# Reading a nanobody's interface with YozA

Our target is YozA, from Chloroflexota.

Target sequence: MMVKEEVNPNLSFEDAERMATTFKGLADPTRLKILAVLLQGDACVSELAERVQISQSAVSHQLRLLRHLRFVSARREGQQIIYHIDDEHIEDLFMQAYAHGKHMESVAEER

Starting nanobody, numbered sequentially along the chain: DVQLVESGGGLVQPGGSLRLSCAASESSFRIYLMAWYRQGPGEQRELVAVITSSGNSKYADSVKGRFTISRDNAKNMVYLLMSNLRPEDTAVYYCNRFLYTPWGQGTQVTVSS

Structure prediction before any mutation:
Amino acid sequence: MMVKEEVNPNLSFEDAERMATTFKGLADPTRLKILAVLLQGDACVSELAERVQISQSAVSHQLRLLRHLRFVSARREGQQIIYHIDDEHIEDLFMQAYAHGKHMESVAEER
Amino acid sequence: DVQLVESGGGLVQPGGSLRLSCAASESSFRIYLMAWYRQGPGEQRELVAVITSSGNSKYADSVKGRFTISRDNAKNMVYLLMSNLRPEDTAVYYCNRFLYTPWGQGTQVTVSS
């Protein structure tokens, strides 16, 4: 017995909600700066705090959010916790968002 | 820390081709976004191309269709194949992690008849 596959011509509410959660997770300048550092290499909290120029407690808070969304993961190396990118799609999203931002900068300068 | 060494620059006539190479040392962490930048005489450094760890890429409008960025993750290599070169492509070319500082020495490309 063959079941005919139903085509849904619309984005489901559940898929739209998941997409919205992903974009909300990225929609913060401090979180994007943390992700930028992690896209250059793995790092611990103190290293992230230094490079982003915020407190370690602020970094830890942001990392908890990013881990919950599964954008980043942690591993233990001795007494340190090392964070790294865990979702390959973050590379593409970051690259595209950066490129779009530079395009908008160019348009504004033409005025 | 990761060391990056650019090579493959040189003097070429307009219309010519060059392949730049970037060798990255082994590291204990993954590098996700890699890029080529260039700086011409009296100009600001500009992004030429960027590539993800899976091989997706974006290019500056000025080089699109003429340049190809690629990478070999197994060999820790990033490449820039430059075709149909023009005098305005004359610059020092830099390989780096995307948005990372500091910069290496770069490799000079000169396009001149």

Every structure and binding outcome here comes from a model, and none has been measured.

## Trial 1: Tyr32Phe

When Tyr32Phe is introduced into the starting design, our first parent, predicted binding is weakened. The binder's Tyr32, in CDR1, rests against the target's Leu39, Ile85 and Glu91, and hydrogen-bonds to the backbones of Leu39 and Ile85. Phenylalanine keeps only the packing against Leu39. Removing the hydroxyl seems, in this parent, to unsettle the whole ring, so we keep the tyrosine.

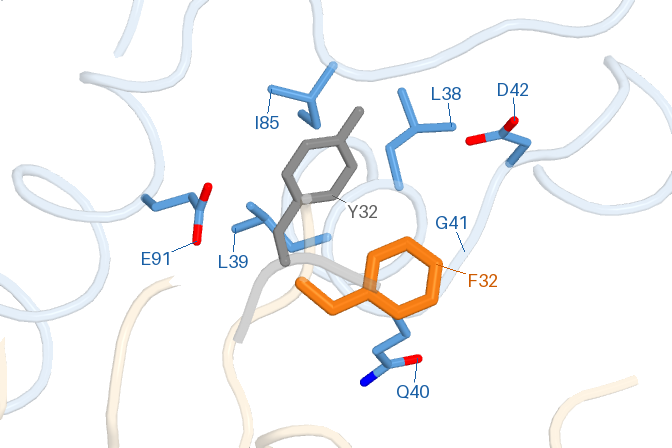
Tyr32Phe near the target's Leu39, Ile85 and Glu91, with the old side chain gray, the new one orange and target residues blue. Throughout, dashed lines are the polar contacts of just the one model drawn; the text counts only contacts that most of the models share.

## Trial 2: Lys58Asn

After Lys58Asn, the binder is predicted to show about the same affinity as the parent. This CDR2 lysine lies along the target's helical Met95, Gln96 and Ala99, while the shorter asparagine reaches only Met95. Apparently the extra reach and the positive charge add little. The parent stays.

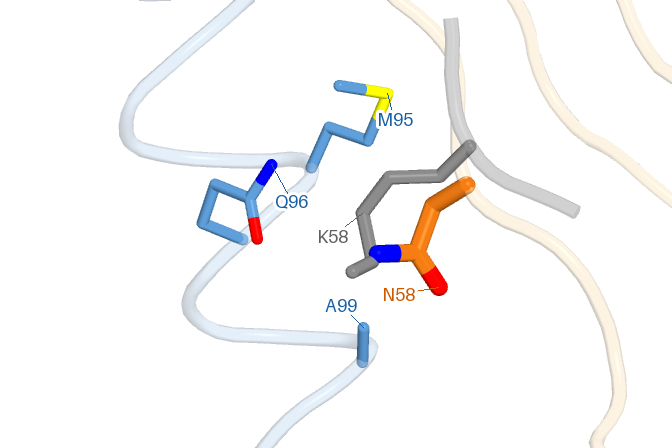
Lys58Asn beside the target's Met95, Gln96 and Ala99.

## Trial 3: Ser53Lys and Asn56Arg

The way I read the prediction, Ser53Lys with Asn56Arg is a loss for binding. In the parent's CDR2, Ser53 hydrogen-bonds to the target's Glu91, and Asn56 to its Asp92. You might expect positive charges to suit those acids, yet the model cannot place this variant reliably. Perhaps long side chains overshoot partners that short ones meet neatly, though we cannot say which replacement is responsible. We keep neither.

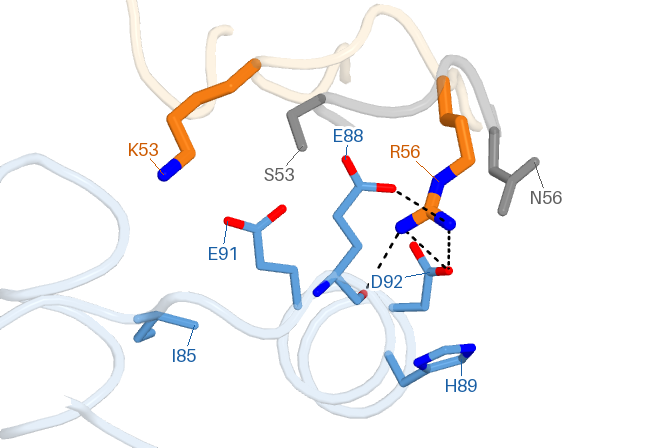
Ser53Lys and Asn56Arg near the target's Glu88, Glu91 and Asp92.

## Trial 4: Thr52Lys

When Thr52Lys is introduced into the parent, predicted binding is greatly weakened. This CDR2 threonine nestles against the target's Glu91, Asp92 and Met95, and with lysine no dependable pose emerges. I suspect there is too little room, whatever the attraction to nearby acids. Threonine stays.

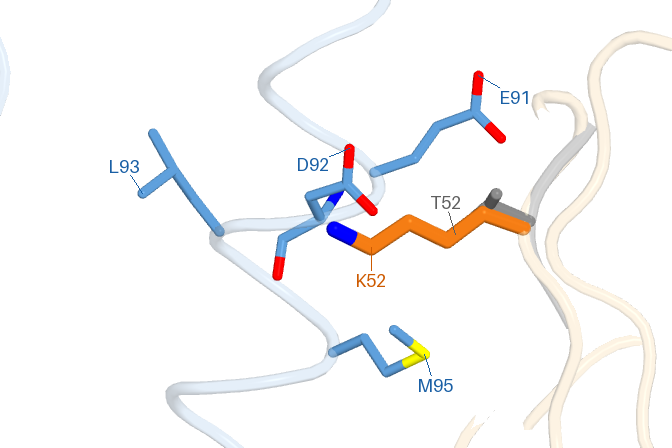
Thr52Lys, laid onto the parent's pose, beside the target's Glu91, Asp92 and Met95.

## Trial 5: Lys58Arg

After Lys58Arg, the binder is expected to lose affinity relative to the parent. The charge is conserved, but lysine's fit along the target's Met95, Gln96 and Ala99 gives way to an uncertain pose. Since asparagine is tolerated, arginine's broad guanidinium group may be the obstacle. We stay with lysine.

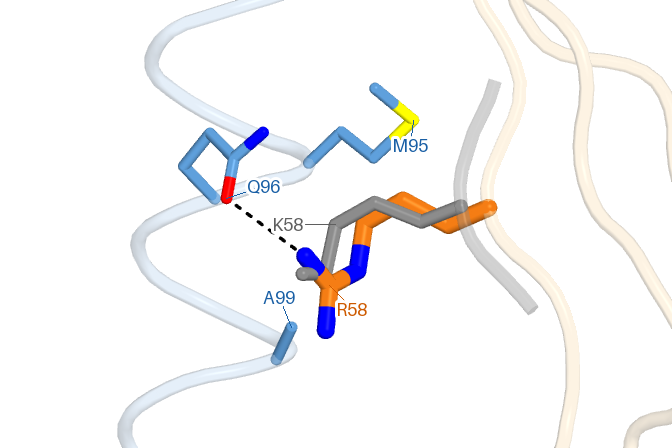
Lys58Arg beside the target's Met95, Gln96 and Ala99.

## Trial 6: Asn56Ile and Phe98Leu

As I read the model, Asn56Ile with Phe98Leu is a large loss for binding. Isoleucine cannot reproduce the hydrogen bond from the binder's Asn56 to the target's Asp92. Over in CDR3, Phe98 sits against the target's Phe94 and Tyr98, with its backbone bonded to the target's Gln40, and leucine takes away that aromatic ring. The variant has no reliable pose, and either change could be the cause. Both are dropped.

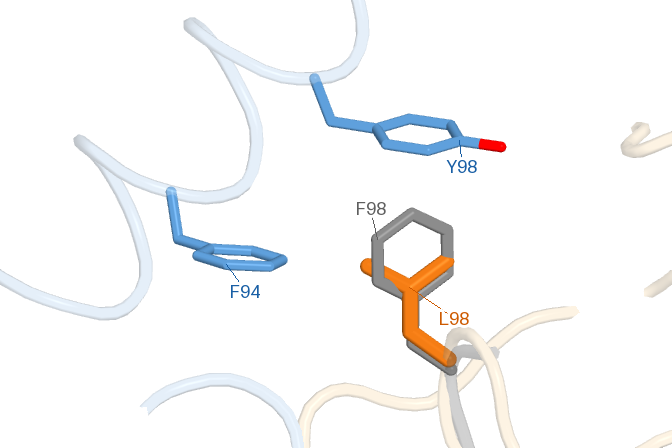
Phe98Leu, laid onto the parent's pose, beside the target's Phe94 and Tyr98.

## Trial 7: Phe98Gly

When Phe98Gly is introduced into the parent, modelled binding falls sharply. Glycine leaves no side chain to meet the target's Phe94 and Tyr98, and its flexibility could loosen the backbone that bonds to Gln40. The model finds no convincing placement, and we keep phenylalanine.

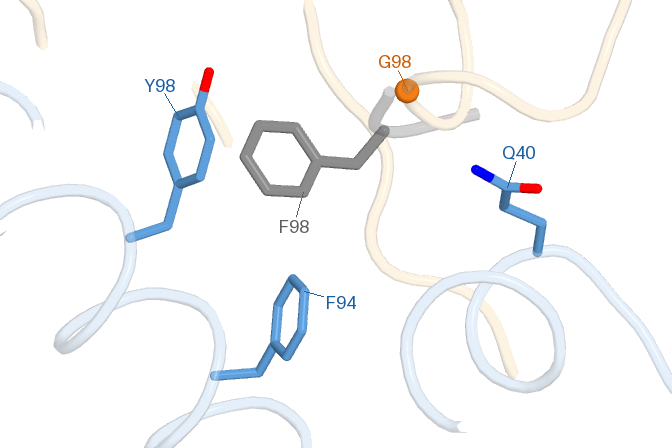
Phe98Gly, laid onto the parent's pose, near the target's Gln40, Phe94 and Tyr98.

## Trial 8: Arg30Leu and Arg97Gln

After Arg30Leu and Arg97Gln, the binder shows a large predicted loss in affinity. Arg30, in CDR1, only grazes the target's Gly41 and Asp42. Arg97, in CDR3, leans on the target's Gln40 and hydrogen-bonds to its backbone. The variant cannot be placed with confidence. Arg97 has more contact to lose, but the pair also removes two positive charges facing a rather acidic surface, so we cannot divide the blame. Both arginines stay.

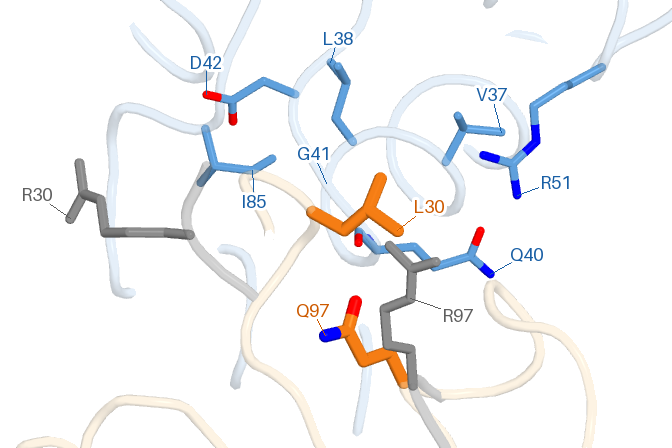
Arg30Leu and Arg97Gln, laid onto the parent's pose, near the target's Gln40, Gly41 and Asp42.

## Trial 9: Phe98Leu

The way I see it, Phe98Leu alone is a large loss for predicted binding, again with no settled pose. So this replacement is enough to account for trial 6, which leaves the effect of Asn56Ile unknown. Leucine is hydrophobic, but the target's Phe94 and Tyr98 seem to need the broad, flat face of a ring. The parent is unchanged.

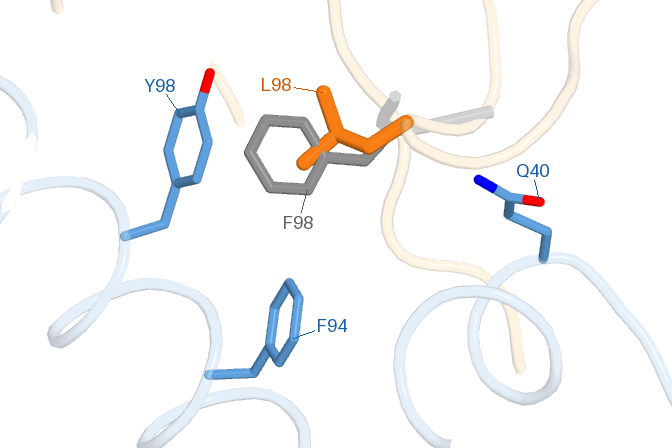
Phe98Leu, laid onto the parent's pose, near the target's Gln40, Phe94 and Tyr98.

## Trial 10: Phe29Ile

When Phe29Ile is introduced into the parent, predicted binding is much weaker. The binder's Phe29, in CDR1, lies against Gly41 and Asp42 in a target loop, and the isoleucine variant has no trustworthy pose. Isoleucine branches close to the backbone, which might crowd this spot or distort CDR1, but the contacts do not settle it. We discard the replacement.

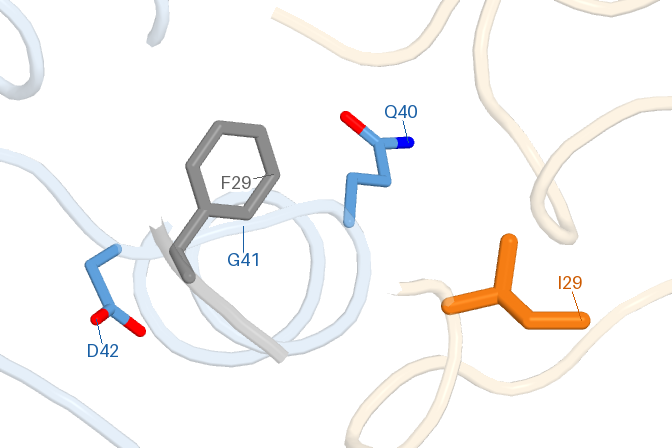
Phe29Ile, laid onto the parent's pose, beside the target's Gln40, Gly41 and Asp42.

## Trial 11: Thr52Tyr and Phe98Tyr

After Thr52Tyr and Phe98Tyr, the binder is expected to have far less affinity than the parent. One puts a big ring where threonine fits against the target's Glu91, Asp92 and Met95. The other adds a hydroxyl to the ring that meets the target's Phe94 and Tyr98. No clear pose survives. Crowding at position 52 would agree with trial 4, but the hydroxyl could also be costly, and neither replacement goes forward.

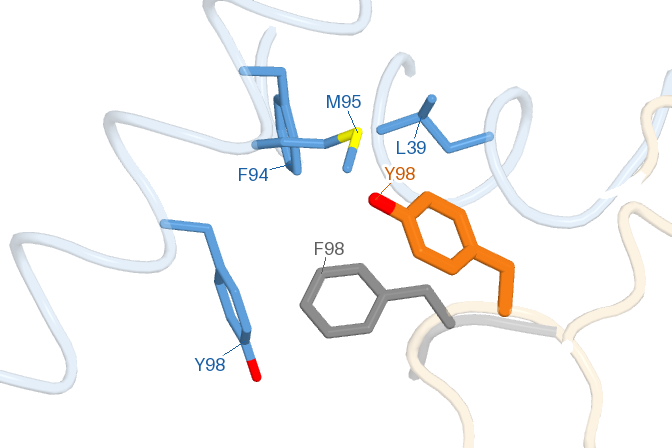
Phe98Tyr among the target's Leu39, Phe94, Met95 and Tyr98.

## Trial 12: Phe29Ser

As I read the prediction, Phe29Ser is a gain for binding. Serine keeps the contacts with the target's Gly41 and Asp42, and the binder's Leu33 now also touches the target's Met95. So the ring is dispensable. A small polar residue plausibly suits this polar loop better than either phenylalanine or isoleucine does. This variant becomes the parent.

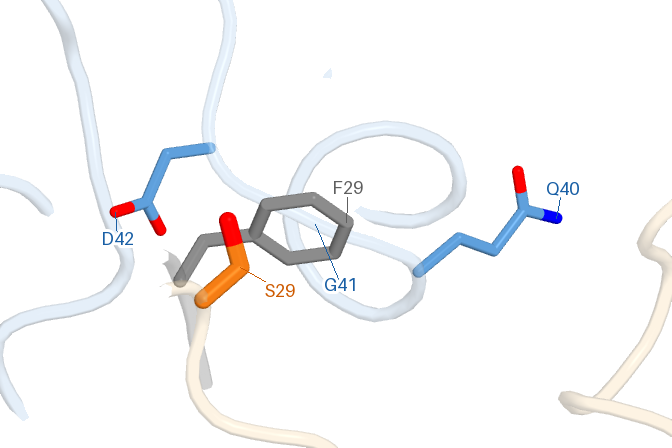
Phe29Ser beside the target's Gln40, Gly41 and Asp42.

## Trial 13: Phe98Pro and Tyr100Trp

When Phe98Pro and Tyr100Trp are introduced into the new parent, predicted binding is greatly weakened. Proline removes the aromatic ring facing the target's Phe94 and Tyr98, and constrains a backbone that bonds to Gln40. Tryptophan enlarges the binder's Tyr100, a CDR3 residue resting on that same Gln40. The model cannot position the variant reliably. Our earlier trials make proline the likelier culprit, though tryptophan is not tested alone. We keep neither.

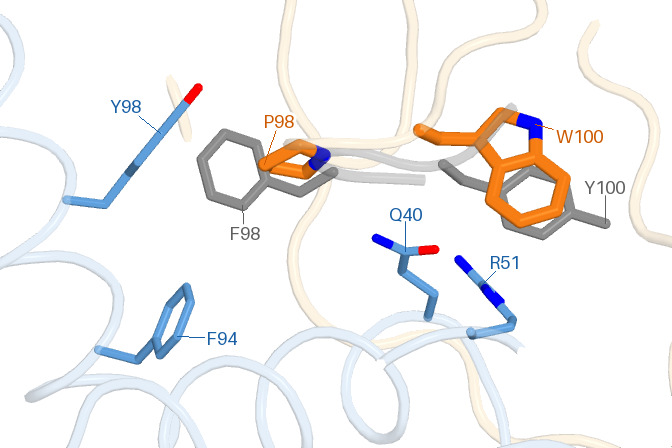
Phe98Pro and Tyr100Trp near the target's Gln40, Arg51, Phe94 and Tyr98.

## Trial 14: Ser57Ala

After Ser57Ala, the binder's predicted affinity is about level with the parent's. This CDR2 serine just brushes the target's Met95, and alanine brushes Glu105 and Ser106 instead. Nearby, the binder's Leu47 and Lys58 pick up the target's Met104, and its Tyr59 forms a backbone hydrogen bond with Glu105. Meanwhile, the binder's Tyr32 loses its bond to the target's Ile85. These changes may offset one another, and the parent keeps its serine.

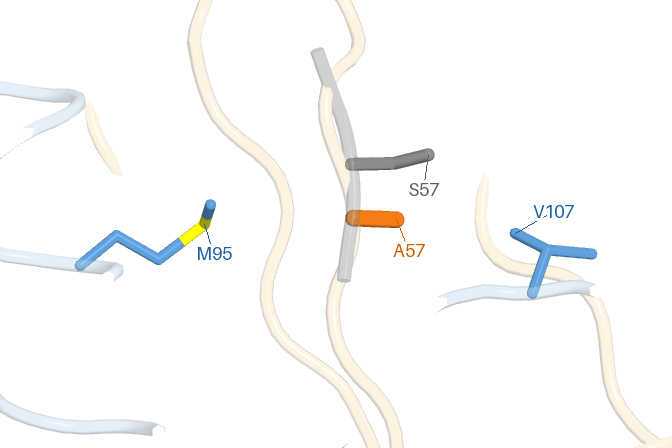
Ser57Ala near the target's Met95 and Val107.

## Trial 15: Tyr32Ser and Tyr59Ile

The way I read the model, Tyr32Ser with Tyr59Ile is a loss for binding. The binder's Ser32 hydrogen-bonds to the target's Glu91 and to the backbone of Leu39, but gives up tyrosine's packing and hydrogen bond at Ile85. Position 59, in CDR2, makes no lasting contact before or after. I would guess that new polar bonds cannot make up for the missing ring, though an indirect effect of Ile59 is possible. Both are dropped.

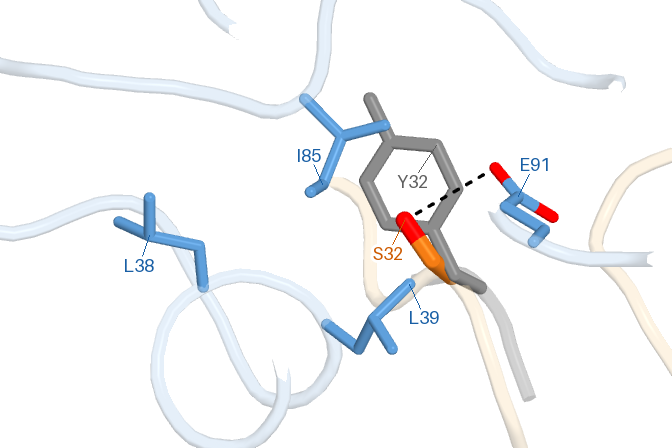
Tyr32Ser near the target's Leu39, Ile85 and Glu91.

## Trial 16: Tyr32Phe and Ser57Ala

When Tyr32Phe and Ser57Ala are introduced together, predicted binding is improved. The binder's Phe32 lacks the hydrogen bond to the target's Ile85, but this time it keeps the packing against Leu39, Ile85 and Glu91, and gains a backbone bond with Leu39. Ala57 only skims the target's Met95 and Ser106.

Recall that Tyr32Phe alone lowers predicted binding before Ser29 is present, and Ser57Ala alone is neutral on this parent. The ring's fit seems to depend on its surroundings, and we cannot credit either replacement separately. Both are carried into the new parent.

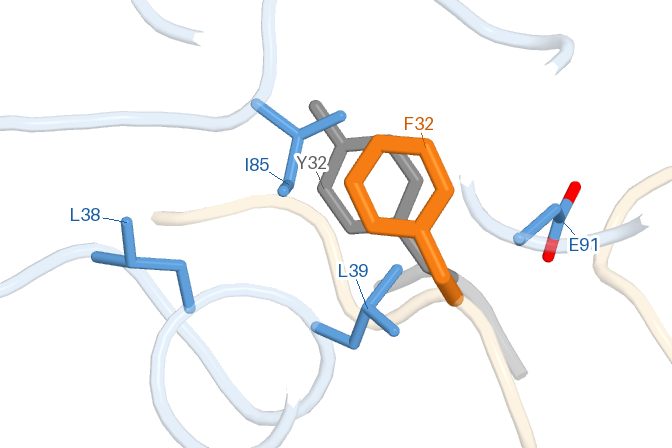
Tyr32Phe near the target's Leu39, Ile85 and Glu91.

## Trial 17: Tyr100Leu

After Tyr100Leu, the binder is predicted to lose a great deal of affinity. Its Tyr100 lies against the target's Gln40 and Arg51, whereas leucine keeps only Gln40. The pose shifts, and the binder's Phe32 loses its backbone bond with the target's Leu39, although Leu33 gains one to Glu91. An aromatic face can stack against arginine, and that may help hold the binder in register. We keep tyrosine.

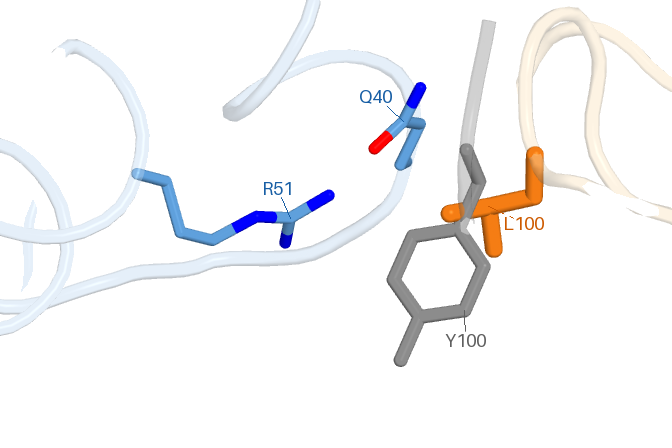
Tyr100Leu beside the target's Gln40 and Arg51.

## What the target asks for

The best design comes from trial 16 and carries Phe29Ser, Tyr32Phe and Ser57Ala. It is predicted to bind far better than the start, with moderate confidence in the modelled interface.

Final sequence: DVQLVESGGGLVQPGGSLRLSCAASESSSRIFLMAWYRQGPGEQRELVAVITSSGNAKYADSVKGRFTISRDNAKNMVYLLMSNLRPEDTAVYYCNRFLYTPWGQGTQVTVSS

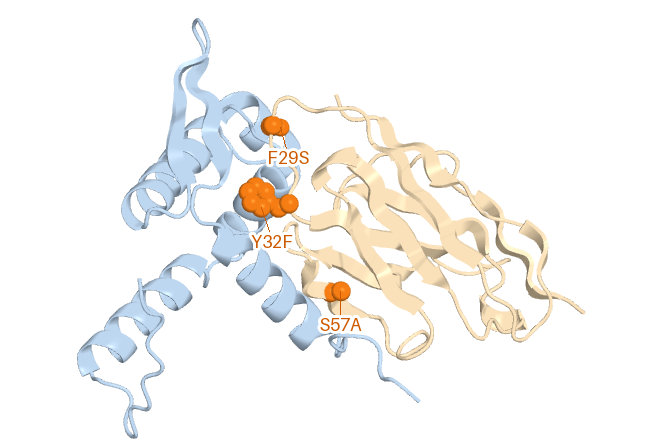
The final complex, with the target pale blue, the binder pale orange and the side chains that differ from the start as orange spheres.

So what do the predictions favor? In CDR3, they favor phenylalanine at 98, against the target's Phe94 and Tyr98, and tyrosine at 100, against its Gln40 and Arg51. The binder's Arg97, Phe98 and Leu99 all hydrogen-bond with Gln40, so that arrangement looks worth preserving.

In CDR1, they favor a small polar residue at 29, where serine bonds to the backbone of the target's Asp42, and a ring at 32, against its Leu39, Ile85 and Glu91. Phenylalanine is preferred there in the company of Ser29 and Ala57. The binder's Arg30 also forms a salt bridge with the target's Glu88 in the final model.

In CDR2, they favor compact polar residues at 52, 53 and 56, facing the target's Glu91 and Asp92. Positions 57 and 58 are more forgiving, accepting alanine and asparagine respectively. The binder's Tyr59 also meets the target's loop from Glu105 to Val107, though its contribution is not isolated.

The predictions argue against giving up the rings at 98 or 100, against isoleucine at 29, and against long, positively charged replacements in CDR2. Even beside the target's acids, a close fit appears to count for more than an opposite charge.